# Shaping a nanobody against a bacterial CARD domain-containing protein

A helical surface that mixes leucines with polar and charged side chains poses a double problem: a binder must bury the hydrocarbon without stranding the polar groups away from water or a partner. The target here, a bacterial CARD domain-containing protein, presented such a surface.

Target sequence: MASIRRLKKDINYLTDEIVQHGLLINLLYQDVEDKVKDILETALEDRKELMQRVCAKKQTKGVYKQIRKDLIEKVDSSFEKLAELTK

Starting nanobody: QVQLVESGGGSVQAGGSLRLSCAASGNDFRPSIMGWFRQGPGKEREGVASISWLYGRAYYTDSVKGRFTISQDNAKNTIYLQMNSLKPEDTAMYFCAGLQLSDDGGKVKIDIAYWGRGTQVTVSS

Here is the predicted structure of the unmutated complex.
Amino acid sequence: MASIRRLKKDINYLTDEIVQHGLLINLLYQDVEDKVKDILETALEDRKELMQRVCAKKQTKGVYKQIRKDLIEKVDSSFEKLAELTK
Amino acid sequence: QVQLVESGGGSVQAGGSLRLSCAASGNDFRPSIMGWFRQGPGKEREGVASISWLYGRAYYTDSVKGRFTISQDNAKNTIYLQMNSLKPEDTAMYFCAGLQLSDDGGKVKIDIAYWGRGTQVTVSS
Repeated sequence: MASIRRLKKDINYLTDEIVQHGLLINLLYQDVEDKVKDILETALEDRKELMQRVCAKKQTKGVYKQIRKDLIEKVDSSFEKLAELTK
Repeated sequence: QVQLVESGGGSVQAGGSLRLSCAASGNDFRPSIMGWFRQGPGKEREGVASISWLYGRAYYTDSVKGRFTISQDNAKNTIYLQMNSLKPEDTAMYFCAGLQLSDDGGKVKIDIAYWGRGTQVTVSS
């Protein structure tokens, strides 16, 4: 019960961090807008997919652990792509 | 229609400090990010600092890190730029701007939805 609420909160929080970081980069760096848009669209789609899995009716004990693992991998990938735009 | 008005610019000796303000007025001020740019004589416009409107998380370019501080007062729809240890290289027109993100069916649109007219900062030796 508490871990499901925390997982939903973490999905939204980390996605918001990606979005805000991407907008910062778009504001401060030239010629990155199309790449930033692609990264943010991926992050927003990832959030949608992860939230659908969290809210699915048929759940097993290990599914939330797998969702959290996938969240961290997707978030790390998005931040790595954003970091490449600042080089 | 939102209007951004910068203030606090002026002339100062090297090593001095200035505090810039950027106040928003009008309807529907809902930025995702606010920030400061600058454009020096004969130079391209460059980013200086930005702040997330919802969380207050700040980011800085390397040239100003440790010397400048961006902050916000959401109740007044205002951001600030505290500029310390000013150098002649900081001489520029300083602009504030706001970005707004929208999501329409999975497509992201990023708009510079708010833009100020600028305030001049001149740092003399």

Every structure and effect on binding described here was computed, not measured. Each step applied swaps to the baseline, the best design up to that point. Numbering is sequential along each chain and follows no antibody convention.

## Step 1: V108N/I110Y

The CDR3 swaps V108N/I110Y were predicted to be harmful. Neither the starting nanobody nor this variant could be placed reliably on the target, so no contacts explained the result. The start remained the baseline.

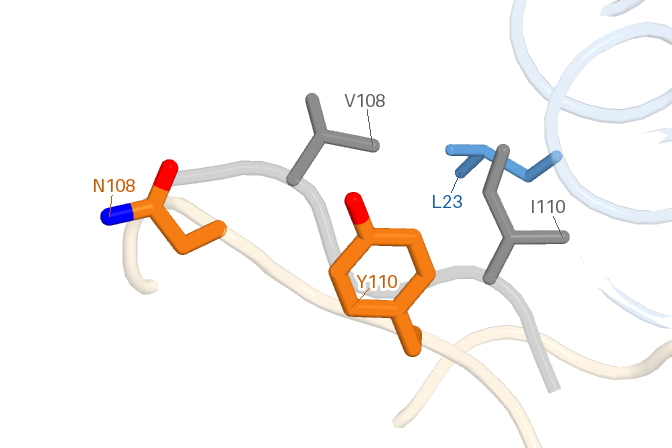
V108N/I110Y near target Leu23, with old side chains in gray, new ones in orange and target residues in blue. Throughout, dashed lines are the polar contacts of just the one model drawn; only those that persist from model to model count as bonds in the text.

## Step 2: I33V/L101Y/I112T

I33V/L101Y/I112T was predicted to be helpful and became the baseline. A well-defined complex emerged, with Val33 of CDR1 against target Leu24 and Tyr101 of CDR3 against target Val19 and Leu23. Binder Thr112 made no lasting contact. The smaller valine and broader ring may have fitted the hydrophobic patch better, but no swap was tested alone.

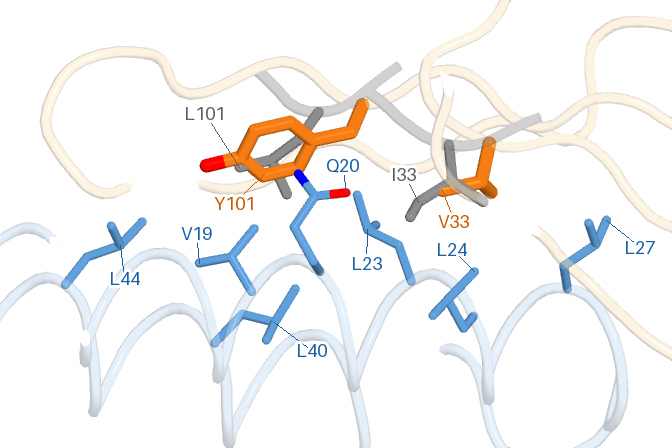
I33V/L101Y among target residues including Val19, Leu23 and Leu24.

## Step 3: V33M/L99F

Modelling marked V33M/L99F as harmful, and it was dropped. Binder Val33 had rested on target Leu24, and binder Leu99 on target Leu23 and Leu27, whereas the variant had no dependable placement. Both replacements were hydrophobic but larger, which suggested crowding.

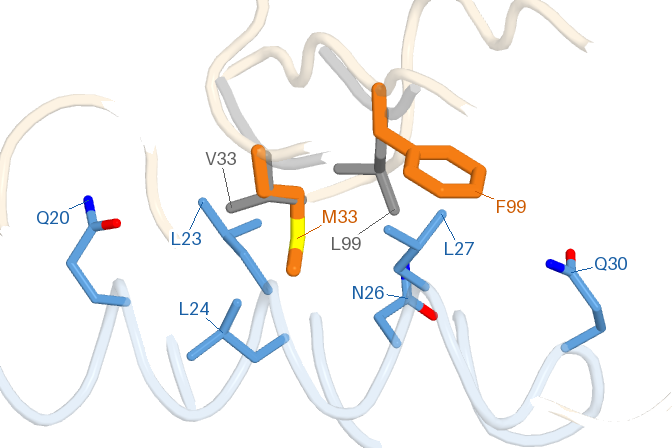
V33M/L99F overlaid on the baseline pose near target Leu23, Leu24 and Leu27.

## Step 4: I51V/Y101W/V108Q

I51V/Y101W/V108Q was predicted to be very harmful and was discarded. In the baseline, binder Tyr101 covered target Val19 and Leu23, binder Val108 met target Leu40, and binder Ile51 had no persistent partner. The variant lacked a defined binding mode. An oversized indole or a polar amide beside leucine could have been responsible.

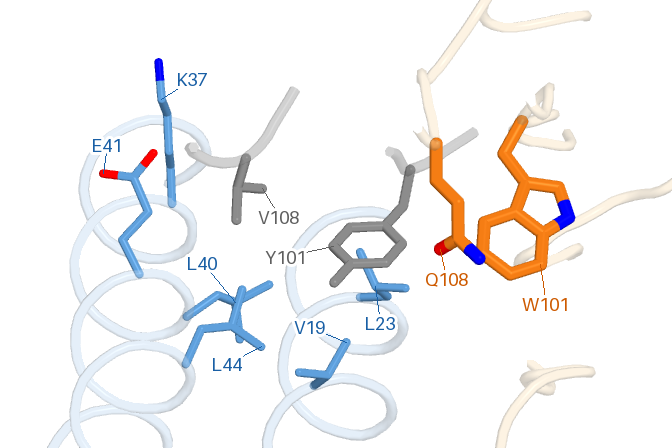
Y101W/V108Q overlaid on the baseline pose near target Val19, Leu23 and Leu40.

## Step 5: S50K/A97D

The pair S50K/A97D was computed to be harmful and was not kept. Binder Ser50 had lain against target Leu24, while binder Ala97 had no regular contact. The variant's orientation was uncertain. A long, charged lysine probably suited the leucine surface poorly, and aspartate may have disturbed the base of CDR3.

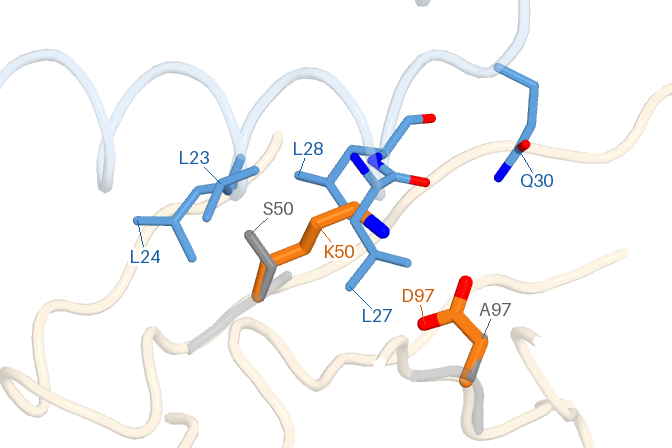
S50K/A97D overlaid on the baseline pose near target Leu24, Leu27 and Leu28.

## Step 6: I51V/Y101D

I51V/Y101D was predicted to be harmful, leaving the baseline unchanged. Of the replaced residues, only Tyr101 had consistently touched the target, at Val19 and Leu23, and no reliable complex remained. Exchanging its ring for a carboxylate beside hydrocarbon was the likelier cause, although I51V was never isolated.

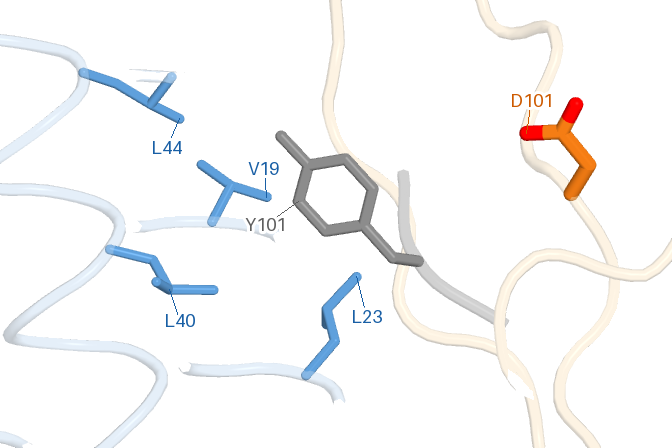
Y101D overlaid on the baseline pose near target Val19 and Leu23.

## Step 7: V108M

On its own, V108M was predicted to be harmful and was set aside. Binder Val108 had sat against target Leu40, but with methionine the nanobody had no clear position. Hydrophobicity alone was apparently insufficient here, and valine's short, branched shape may have mattered.

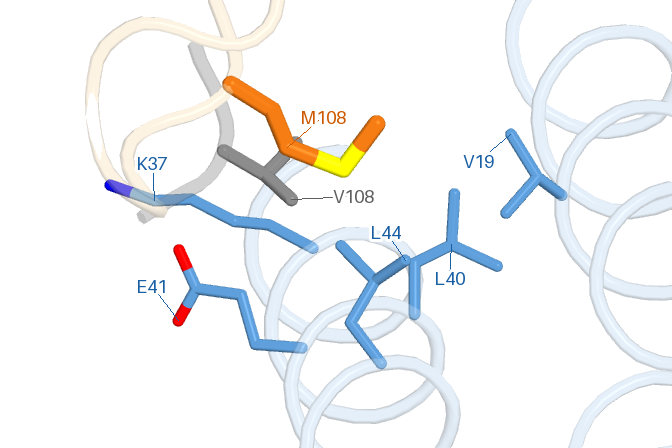
V108M near target Lys37, Leu40, Glu41 and Leu44.

## Step 8: S32Y

S32Y was predicted to be harmless but brought no clear gain, so it was not carried forward. Binder Ser32 had no stable contact, whereas Tyr32 lay against target Gln20 and formed a backbone hydrogen bond with it. Meanwhile, framework Phe37 lost its contact with target Leu27, which may have offset the addition.

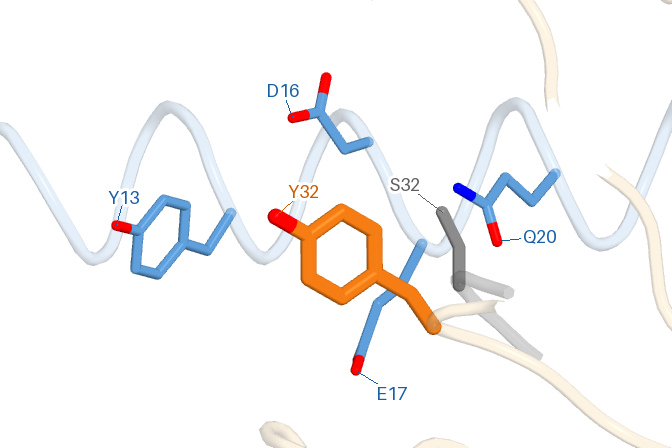
S32Y near target Tyr13, Asp16, Glu17 and Gln20.

## Step 9: S52Y/W53L

The CDR2 swaps S52Y/W53L were predicted to be very helpful and entered the baseline. Neither original residue had engaged the target steadily, nor did Leu53, but Tyr52 reached target Gln20 and Leu23. Binder Arg57 also settled against target Gln20 and Leu24 and hydrogen-bonded to target His21. The ring plausibly filled space that serine could not, though removing tryptophan may also have let the loop seat itself.

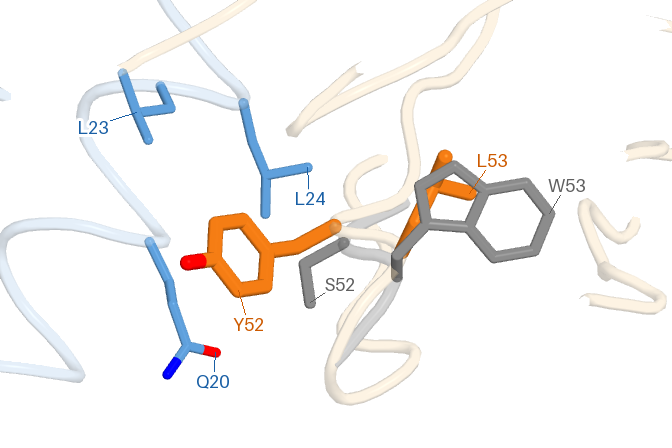
S52Y/W53L near target Gln20, Leu23 and Leu24.

## Step 10: Y55G

Y55G was modelled as helpful and was retained. Binder Tyr55 had leaned on target Gln20, and glycine offered no replacement, so the contacts did not explain the gain. Glycine's backbone freedom may have eased the CDR2 turn.

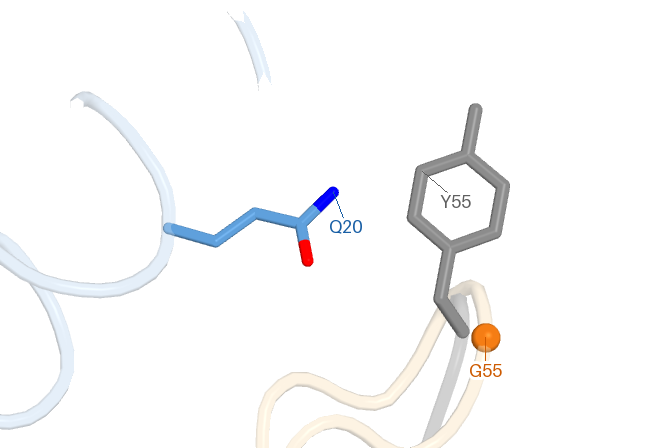
Y55G beside target Gln20.

## Step 11: Y59K

The single swap Y59K was predicted to be very harmful and was rejected. Binder Tyr59 had spanned target His21, Leu24, Ile25, Leu28 and Tyr29, hydrogen-bonding to the last. Lysine instead touched target Gln20 and formed a salt bridge with target Glu17 in a shifted complex.

Binder Tyr52, Arg57 and Leu99 gained contacts with target Asp16, Tyr13 and Leu23, respectively. However, binder Val33 left target Leu27, and binder Ser50 lost both its contact with target Leu28 and its hydrogen bond to the target Leu24 backbone. The new interactions seemingly could not replace a broad aromatic anchor.

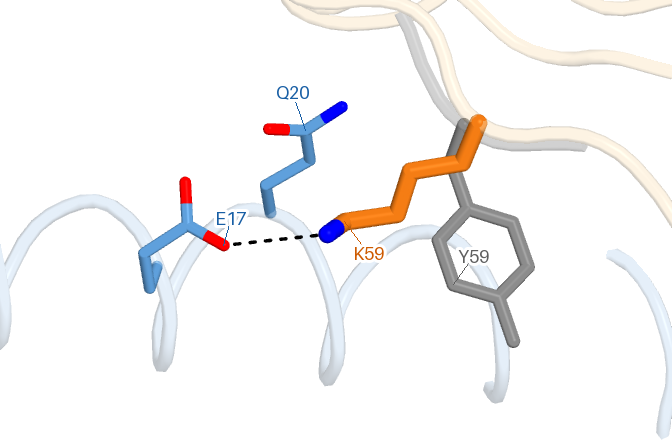
Y59K in the new pose, near target Glu17 and Gln20.

## Step 12: Y101N

Y101N was computed to be very harmful, so tyrosine stayed. Its ring had covered target Val19 and Leu23, and with asparagine no trustworthy pose remained. Together with the tryptophan and aspartate variants, this suggested a need for a nonpolar face of about tyrosine's size.

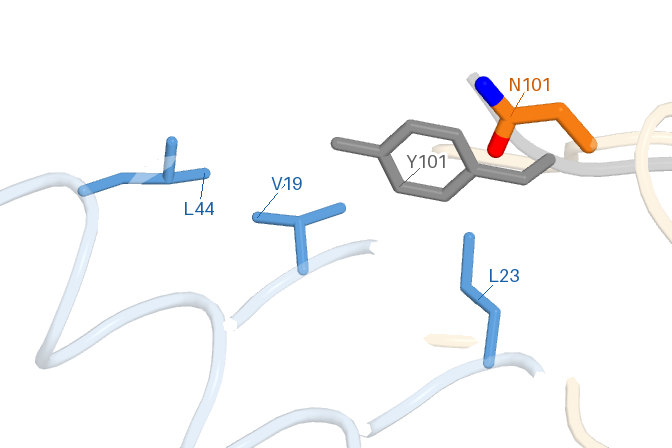
Y101N overlaid on the baseline pose near target Val19, Leu23 and Leu44.

## Step 13: A58T/D103I

A58T/D103I was predicted to be helpful and was adopted. Binder residue 58 only grazed target Leu24 before and after, while binder residue 103 remained against target Leu44. Binder Tyr52 lost contact with target Leu23. Isoleucine is a more natural neighbour for leucine than aspartate is, which may explain the gain, although threonine could have contributed.

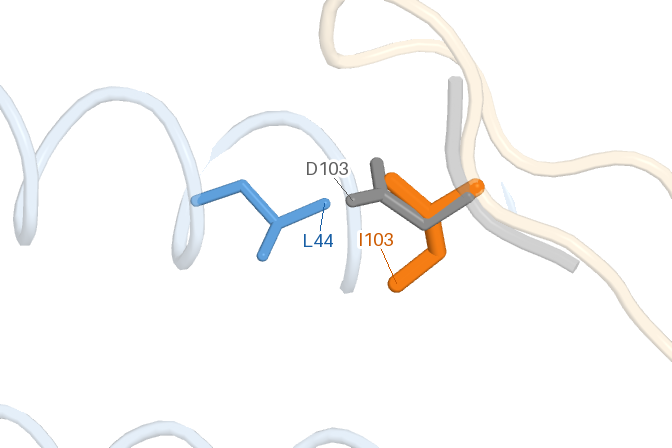
D103I beside target Leu44.

## Step 14: Y52R/V108I/I110M

Y52R/V108I/I110M came out as very harmful in the prediction and was abandoned. Binder Tyr52 had contacted target Gln20, and binder Ile110 target Leu23, Glu33 and Lys37. Binder Val108 had nestled among target Lys37, Leu40 and Glu41, with a backbone hydrogen bond to Glu41. The variant could not be positioned with confidence, and either the added charge or the altered CDR3 shapes might have been to blame.

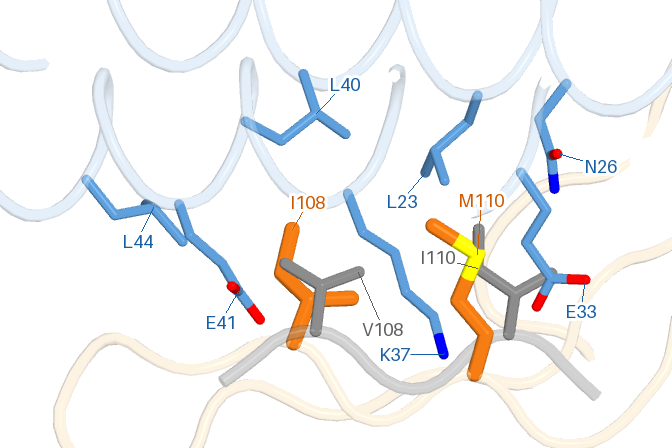
V108I/I110M near target Leu23, Glu33, Lys37, Leu40 and Glu41.

## Step 15: R30N/L54S

R30N/L54S was predicted to be harmless, an essentially neutral change that was not retained. Binder residue 30 had no sustained contact in either form. Binder Leu54 had merely brushed target Gln20, a contact that serine lacked and binder Arg57 also lost. Both swapped positions appeared peripheral.

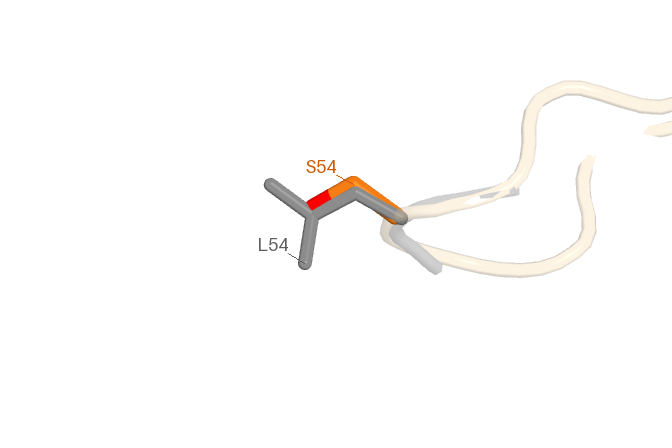
L54S, with no target residue close enough to be drawn.

## Step 16: V33I/S50I

V33I/S50I was predicted to be very harmful, and the baseline stood. Binder Val33 had fitted against target Leu23, Leu24 and Leu27. Binder Ser50 had touched target Leu24 and Leu28 while hydrogen-bonding to the Leu24 backbone. The variant had no convincing placement, perhaps because both swaps added bulk in a tight space and S50I removed a hydroxyl.

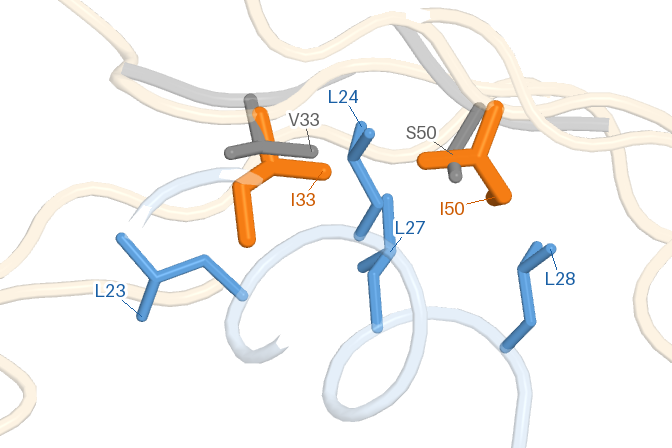
V33I/S50I overlaid on the baseline pose near target Leu23, Leu24, Leu27 and Leu28.

## The final design: I33V/S52Y/W53L/Y55G/A58T/L101Y/D103I/I112T

The best design arose in step 13. It had a confidently modelled interface and was predicted to bind far better than the start.

Final sequence: QVQLVESGGGSVQAGGSLRLSCAASGNDFRPSVMGWFRQGPGKEREGVASIYLLGGRTYYTDSVKGRFTISQDNAKNTIYLQMNSLKPEDTAMYFCAGLQYSIDGGKVKIDTAYWGRGTQVTVSS

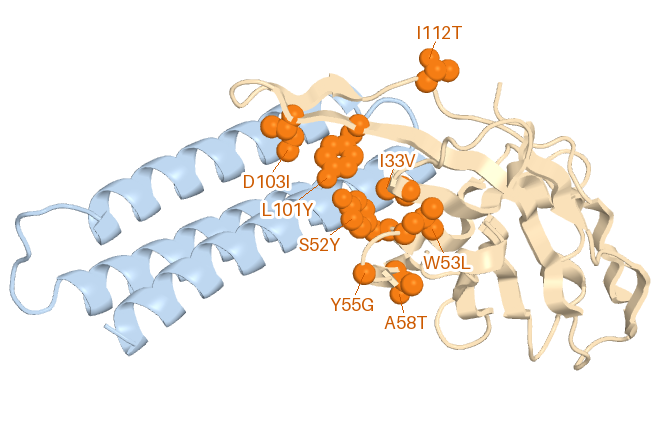
The final complex, with the target in pale blue, the binder in pale orange and side chains that differ from the start as orange spheres.

The predictions favored close-fitting coverage of the target's leucine-rich face. At its centre, target Leu23, Leu24, Leu27 and Leu28 were best met by small binder residues, the nonpolar Val33 and hydrogen-bonding Ser50, supported by Phe37 and Leu99. Tyrosines were preferred around them: binder Tyr59 across target His21 to Tyr29, Tyr101 on target Val19 and Leu23, and probably Tyr52 on target Gln20.

Along the target stretch from Glu33 to Leu44, the models favored branched aliphatic side chains at binder positions 103, 108 and 110, although only Val108 was tested alone. Binder Arg57 served the polar edge, with a salt bridge to target Glu17 and a hydrogen bond to target His21, and glycine was preferred to tyrosine at binder position 55.

The predictions argued against extra bulk at binder positions 33, 50, 99 and 108, and against charged or small polar replacements for Tyr52, Tyr59 and Tyr101, with the firmest evidence coming from the single swaps at 59, 101 and 108.